# A helical minibinder against a winged helix-turn-helix domain

The starting design was an 82-residue minibinder that laid its first helix across a winged helix-turn-helix domain-containing protein from Arcobacteraceae, with two further helices and its loops adding contacts. All structures and outcomes here were computed, and none was confirmed by experiment.

Target: MYENENEITLTKSERNLLFLLLNNRGKKITHNQIEEFVYSGVAKTSVAIRTLIKRLRAKLPKDTIKNILDEGYYIK

Starting design: MSSDELSRAEMVRLARIILVSWVAERAEGMLSPENARRALRIAAEDAEEFLRRLEERDPLGDRRGRERLMEEMFQEALRRLQ

The predicted pose of the binder on its target:
Amino acid sequence: MYENENEITLTKSERNLLFLLLNNRGKKITHNQIEEFVYSGVAKTSVAIRTLIKRLRAKLPKDTIKNILDEGYYIK
Amino acid sequence: MSSDELSRAEMVRLARIILVSWVAERAEGMLSPENARRALRIAAEDAEEFLRRLEERDPLGDRRGRERLMEEMFQEALRRLQ
Repeated sequence: MYENENEITLTKSERNLLFLLLNNRGKKITHNQIEEFVYSGVAKTSVAIRTLIKRLRAKLPKDTIKNILDEGYYIK
Repeated sequence: MSSDELSRAEMVRLARIILVSWVAERAEGMLSPENARRALRIAAEDAEEFLRRLEERDPLGDRRGRERLMEEMFQEALRRLQ
């Protein structure tokens, strides 16, 4: 199946999150870094951040974004 | 290079998703549906060039530099529609 042919449309937040992860691949990205980079320092609940990760994950190839303990994420 | 890093093909695939999403957003309400599809096709074809420019200009990239590059590539796509 041609997954890369799907209508992939990222929101601004999803696009900025993906850039953050790519610029820091191999390194843990925390909720605080997501707040600073994606939301310009505006406080977000952990639920809101996990929801953003989930939405971005649904639009990427599987296993692109990995979890690390203590609410961390990374791309290898 | 570490074997844990993304392959070149995987990087290009992610770059494609990013650029196409920018072009789709920029084309909305600006271009006819047909021209929007053409612009998206051009962006998808240009994904490898987008990644190369990202790596040349600002490998760590800030938000503003990335947005400027994506906008430049959108404008290039517009010129090719003419």

The binder's first helix covered target Leu10, Arg15, Leu18 and Leu22, and all three helices reached target Phe19.

## The N-terminal loop and the helical face

Round 1 tried L6I, where the binder's leucine lay against target Ile75 and Lys76 and shared a backbone hydrogen bond with the latter. The variant ranked lower than the start. Isoleucine kept these contacts and added target Arg25, so the contacts do not explain the decline.

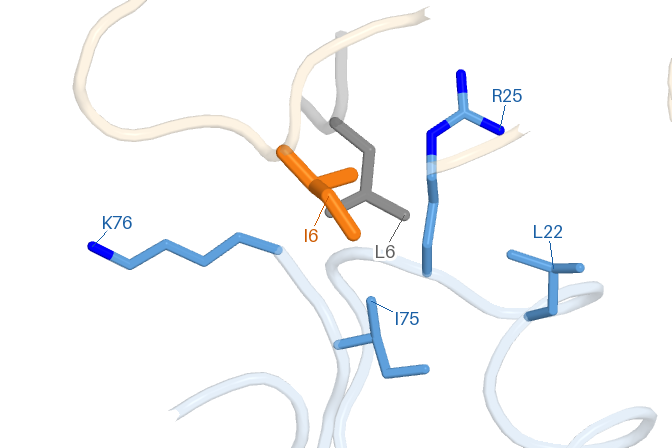
L6I beside target Arg25, Ile75 and Lys76, with the old side chain gray, the new one orange and target residues blue. These views use one predicted model apiece and draw its polar contacts as dashes; a bond that most other predictions lack is treated as absent in the text.

Round 2 combined M11Y/S21Q/G61H. Binder Met11 had touched target Arg25, Ser21 had met target Thr9 and Leu10, and Gly61 had no lasting partner. The set was computed to be strongly unfavorable, and the binder could not be placed reliably. The larger side chains may have crowded the interface, but none could be blamed individually.

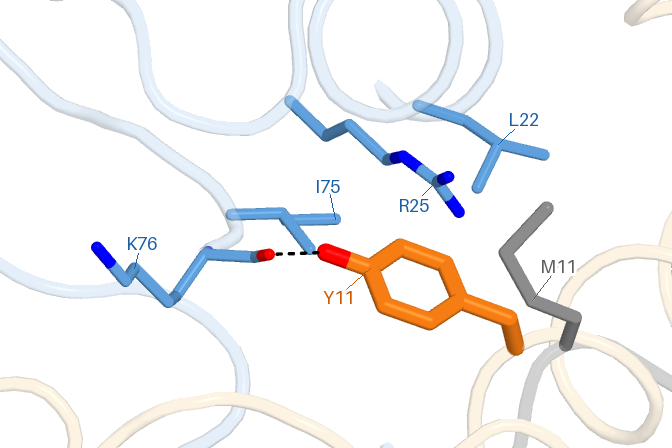
M11Y near target Leu22, Arg25, Ile75 and Lys76.

In round 3, E25R/L60M/M70I altered a glutamate salt-bridged to target Lys12 and Arg15, a leucine whose backbone bonded to target Asn23, and a methionine resting on target Phe19. This design came out far behind in the prediction, with no dependable pose. Repulsion between the new arginine and the basic patch was one plausible cause.

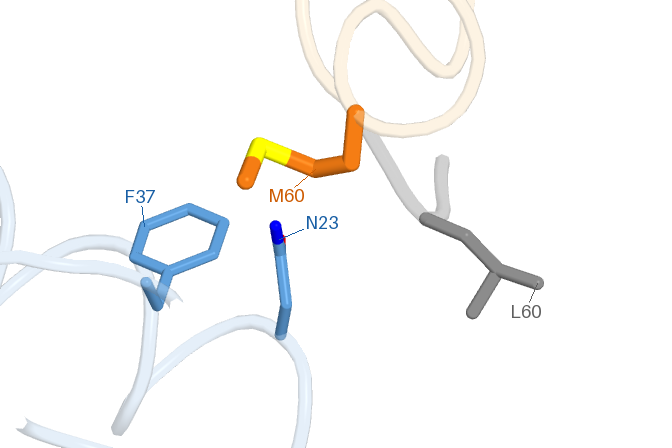
L60M near target Asn23 and Phe37, with the variant laid onto the earlier design's pose.

Round 4, F50Y, added a hydroxyl to a second-helix ring that grazed target Phe19. It was predicted to be very harmful. The binder's placement became uncertain, perhaps because the hydroxyl found neither room nor a polar partner.

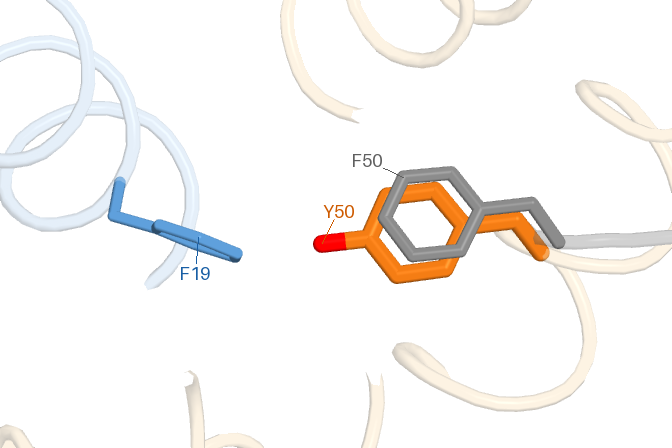
F50Y beside target Phe19.

## The loop before the third helix

Round 5 introduced D58P at a loop aspartate with no persistent target contact. The change was computed to be strongly favorable and was carried forward. Pro58 only brushed target Asn23, but binder Met11 and Leu51 gained contact with target Leu22, and binder Phe50 settled against target Phe19, while some other contacts lapsed. Proline restricts the backbone, so it may have shaped the loop in a way that seated the helices better.

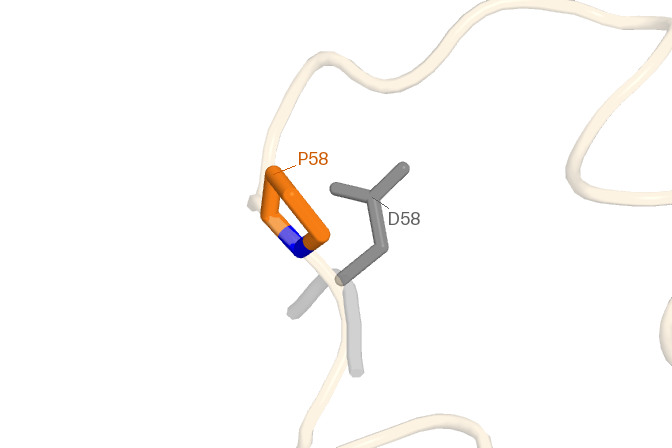
D58P, with the old binder laid onto the new pose.

Round 6 applied L51M/L60P/R63H to this new best design so far. The two leucines had touched target Leu22 and Phe37, respectively, and the arginine had met target Asn16 and bonded to the backbone of Val38. The combination ranked lower. Met51 scarcely reached its partner, Pro60 had none, and His63 only skimmed target Phe37 and Ser40. Any of these losses could have mattered.

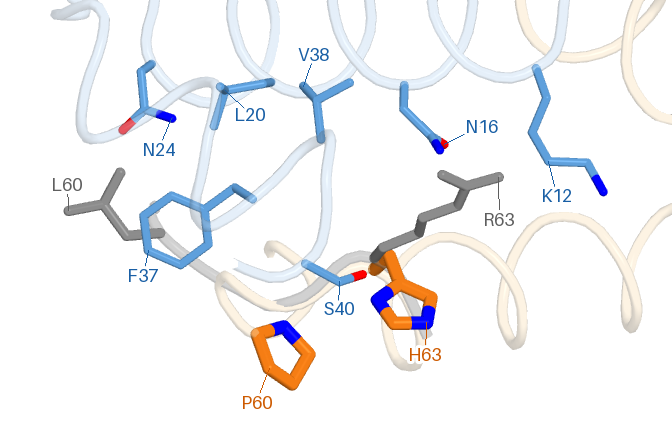
R63H and L60P among target Asn16, Phe37, Val38 and Ser40.

## Along the first helix

Round 7 tested E25L alone, at the glutamate paired with target Lys12 and Arg15. The variant came out far behind in the prediction. Leucine made only glancing contact with Arg15, and binder Ser21 lost its hydrogen bond to that residue. The basic patch apparently needed a carboxylate, for which hydrocarbon was no substitute.

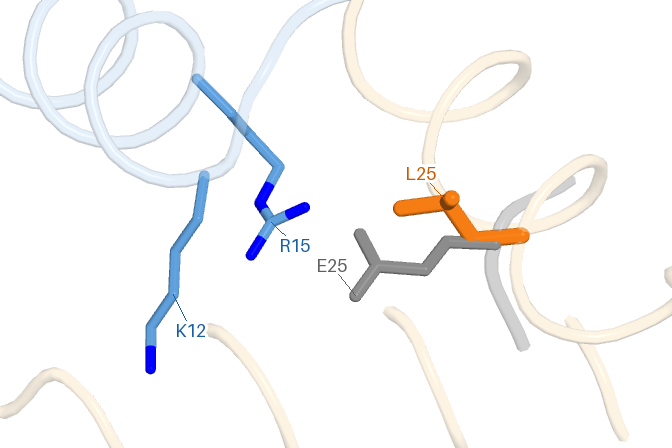
E25L facing target Lys12 and Arg15.

In round 8, R13M replaced an arginine that formed a salt bridge with target Glu5. It was predicted to be harmful. Methionine lay against target Pro61 instead, and binder Met11 and Leu51 left target Leu22. The charge pair may have helped position the helix.

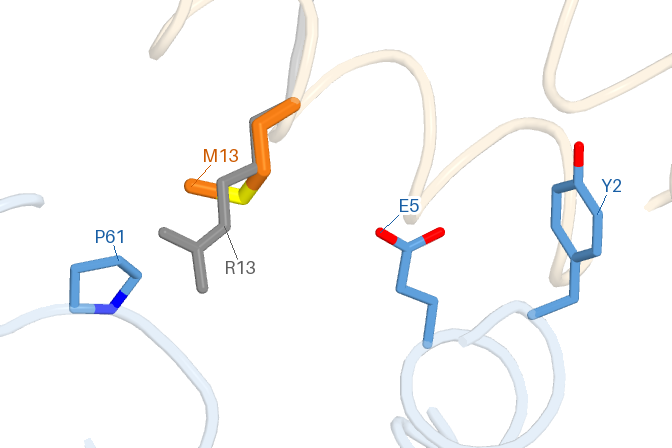
R13M with target Tyr2, Glu5 and Pro61.

Round 9 brought I17R/M30I/M70Y. Binder Ile17 had rested on target Ile8 and Leu10, Met70 had rested on target Arg15 and Phe19, and Met30 had no regular contact. The variant ranked higher and became the best design so far. Arg17 kept Leu10 and bonded to the backbones of target Ile8 and Lys59, while Tyr70 kept Phe19 and bonded to target Asn16. Ile30 found no partner. Adding hydrogen bonds while retaining nonpolar contact probably helped, although no single change could be credited.

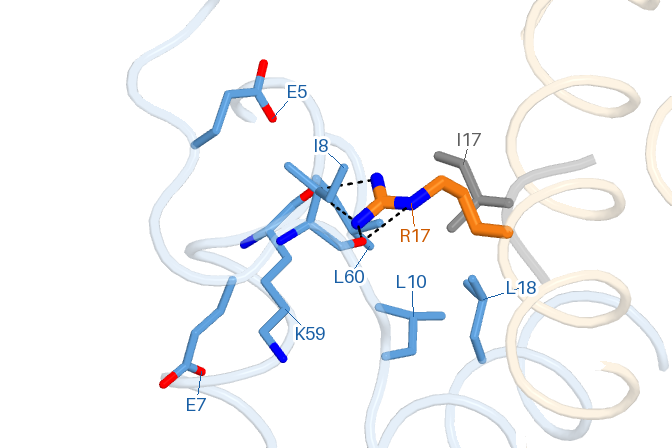
I17R among target Ile8, Leu10 and Lys59.

Round 10, A15I, enlarged an alanine at the edge of target Leu22. This was computed to be strongly unfavorable. Isoleucine still hardly reached Leu22, and binder Leu54 lost its contact there and its backbone bond to target Asn23. The extra bulk may have displaced the neighboring helix.

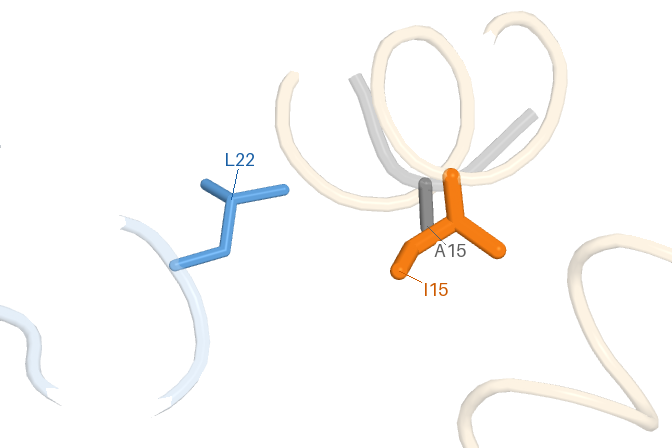
A15I beside target Leu22.

## The flanking loops

Round 11 used L6E to put a charge on the binder position that touched target Ile75 and bonded to the Lys76 backbone. It was predicted to be harmless, though no improvement, and was not kept. Glu6 made no sustained contact, and binder Asp4 and Glu5 let go of Lys76. Binder Met11 picked up Ile75, which may have compensated.

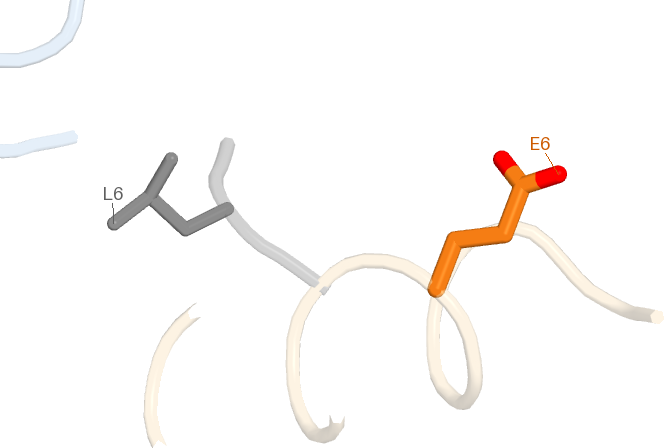
L6E, with the old binder laid onto the new pose.

Round 12, L6V/P59L/L60H, changed the same leucine together with two loop residues lying loosely near target Asn23 and Asn24. The design ranked about level and was set aside. Val6 preserved the leucine's contacts and added a backbone bond to target Arg25, Leu59 met target Phe19 and Asn23, and His60 stayed marginal. The added contacts brought no evident benefit.

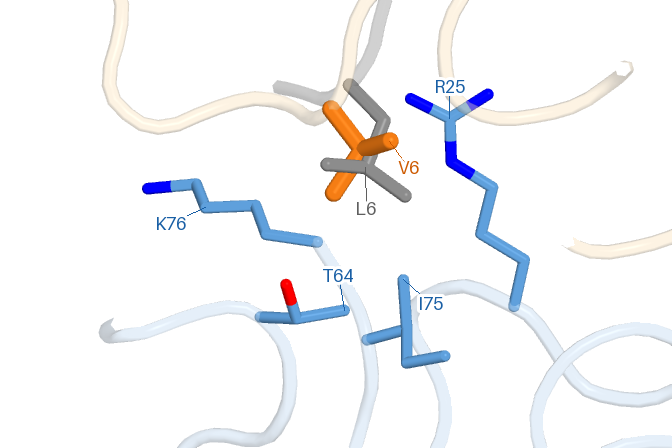
L6V near target Arg25, Ile75 and Lys76.

## Around target Arg15, Phe19 and Phe37

In round 13, A15Q/E25A/P58I replaced the alanine bordering target Leu22, the glutamate paired with target Arg15, and the proline near target Asn23. It ranked far lower. The binder shifted, the salt bridge vanished, Gln15 only grazed Leu22, and Ile58 had no stable partner. Earlier rounds made added bulk, lost charge and a freer loop all plausible causes.

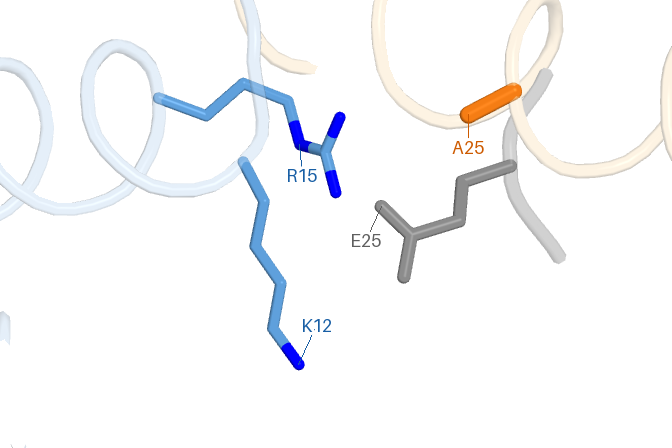
E25A opposite target Lys12 and Arg15.

Round 14 made R66L in the third helix, where arginine lay against target Asn16, Phe19 and Phe37 and bonded to the Phe37 backbone. The change was predicted to be very harmful. Leucine retained both aromatic contacts but lost Asn16 and the hydrogen bond, and binder Arg63 parted from target Glu36. The arginine's polar tip seemed to anchor this region.

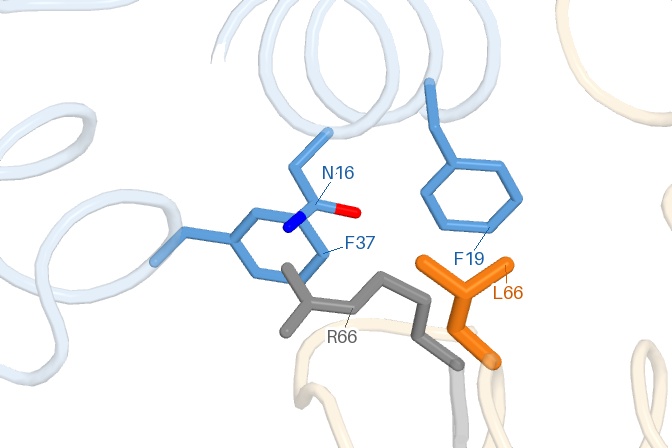
R66L with target Asn16, Phe19 and Phe37.

Round 15 tried I18Y at a first-helix isoleucine seated on target Leu18 and Phe19. In the prediction it came out far behind, and no trustworthy arrangement of the complex emerged. A long ring with a polar end was probably a poor fit for this hydrophobic site.

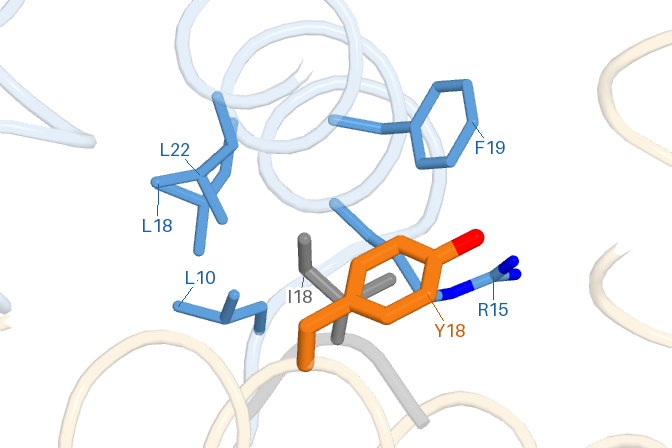
I18Y among target Arg15, Leu18, Phe19 and Leu22.

Round 16 joined W22Y/A39L/R63E. Binder Trp22 had leaned on target Arg15, Ala39 had no consistent contact, and Arg63 had paired with target Glu36 while touching Phe37 and Ser40. The set was computed to be roughly neutral and was not adopted. Tyr22 still met Arg15, and Glu63 lost the salt bridge but bonded to Ser40. A new bridge from binder Arg17 to target Glu7 may have offset the loss.

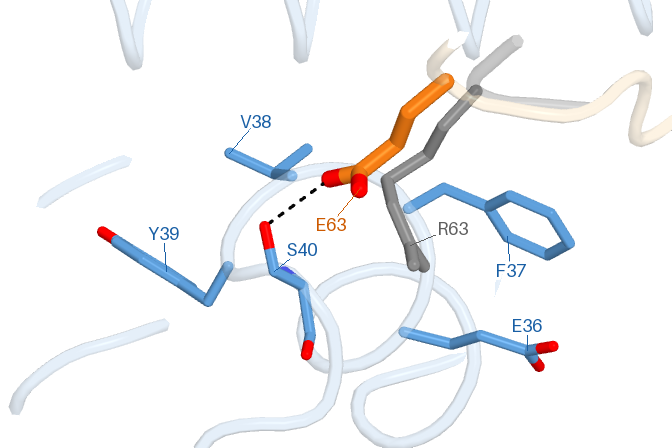
R63E beside target Glu36, Phe37 and Ser40.

Round 17, L54I, changed a second-helix leucine that contacted target Phe19, Leu22 and Asn23, with a backbone bond to Asn23. The two designs ranked about equally, and leucine stayed. Isoleucine reproduced all these interactions, suggesting that either branching pattern fitted.

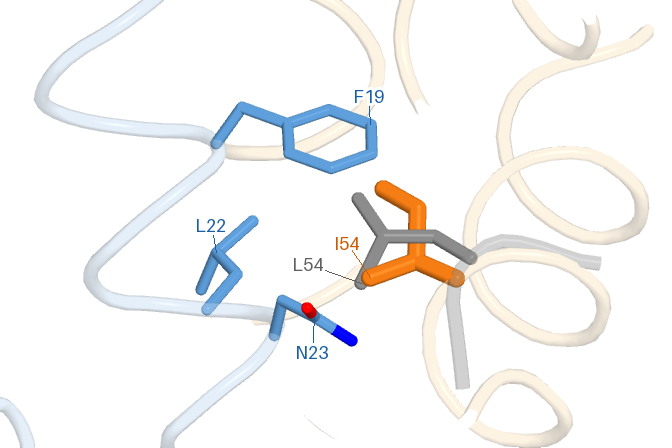
L54I against target Phe19, Leu22 and Asn23.

## The whole interface

The best design overall came from round 9, carried I17R/M30I/D58P/M70Y, and ranked far higher than the start, with a confidently predicted interface.

Final design: MSSDELSRAEMVRLARRILVSWVAERAEGILSPENARRALRIAAEDAEEFLRRLEERPPLGDRRGRERLYEEMFQEALRRLQ

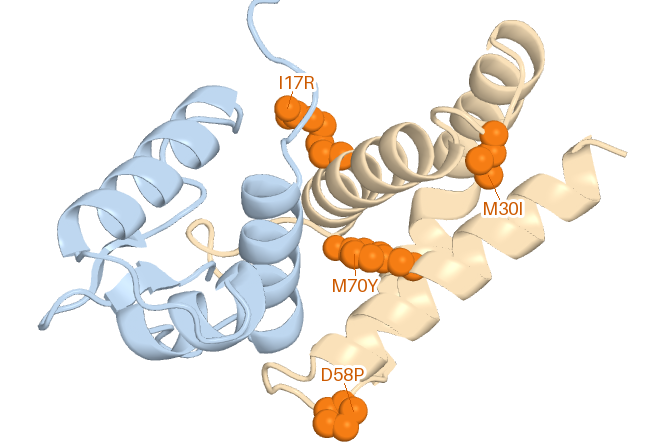
The final complex, with the target pale blue, the binder pale orange and side chains that differ from the start as orange spheres.

The predictions favored a closely fitted nonpolar center, with binder Met11, Leu14, Ile18, Phe50, Leu54 and Leu69 covering the patch formed by target Leu18, Phe19 and Leu22. Around it, they favored a carboxylate at binder position 25 for target Arg15, arginine at 66 for the target Phe37 backbone, arginine over methionine at 13, and proline in the loop at 58. Binder Arg17 and Tyr70, which combined packing with hydrogen bonding, were supported only as part of a group.

The predictions disfavored extra bulk at binder position 15, tyrosine at 18 or 50, and leucine in place of Glu25 or Arg66. Position 6 gave mixed results, while 54 accepted isoleucine, and 22 and 63 tolerated the substitutions made together in round 16.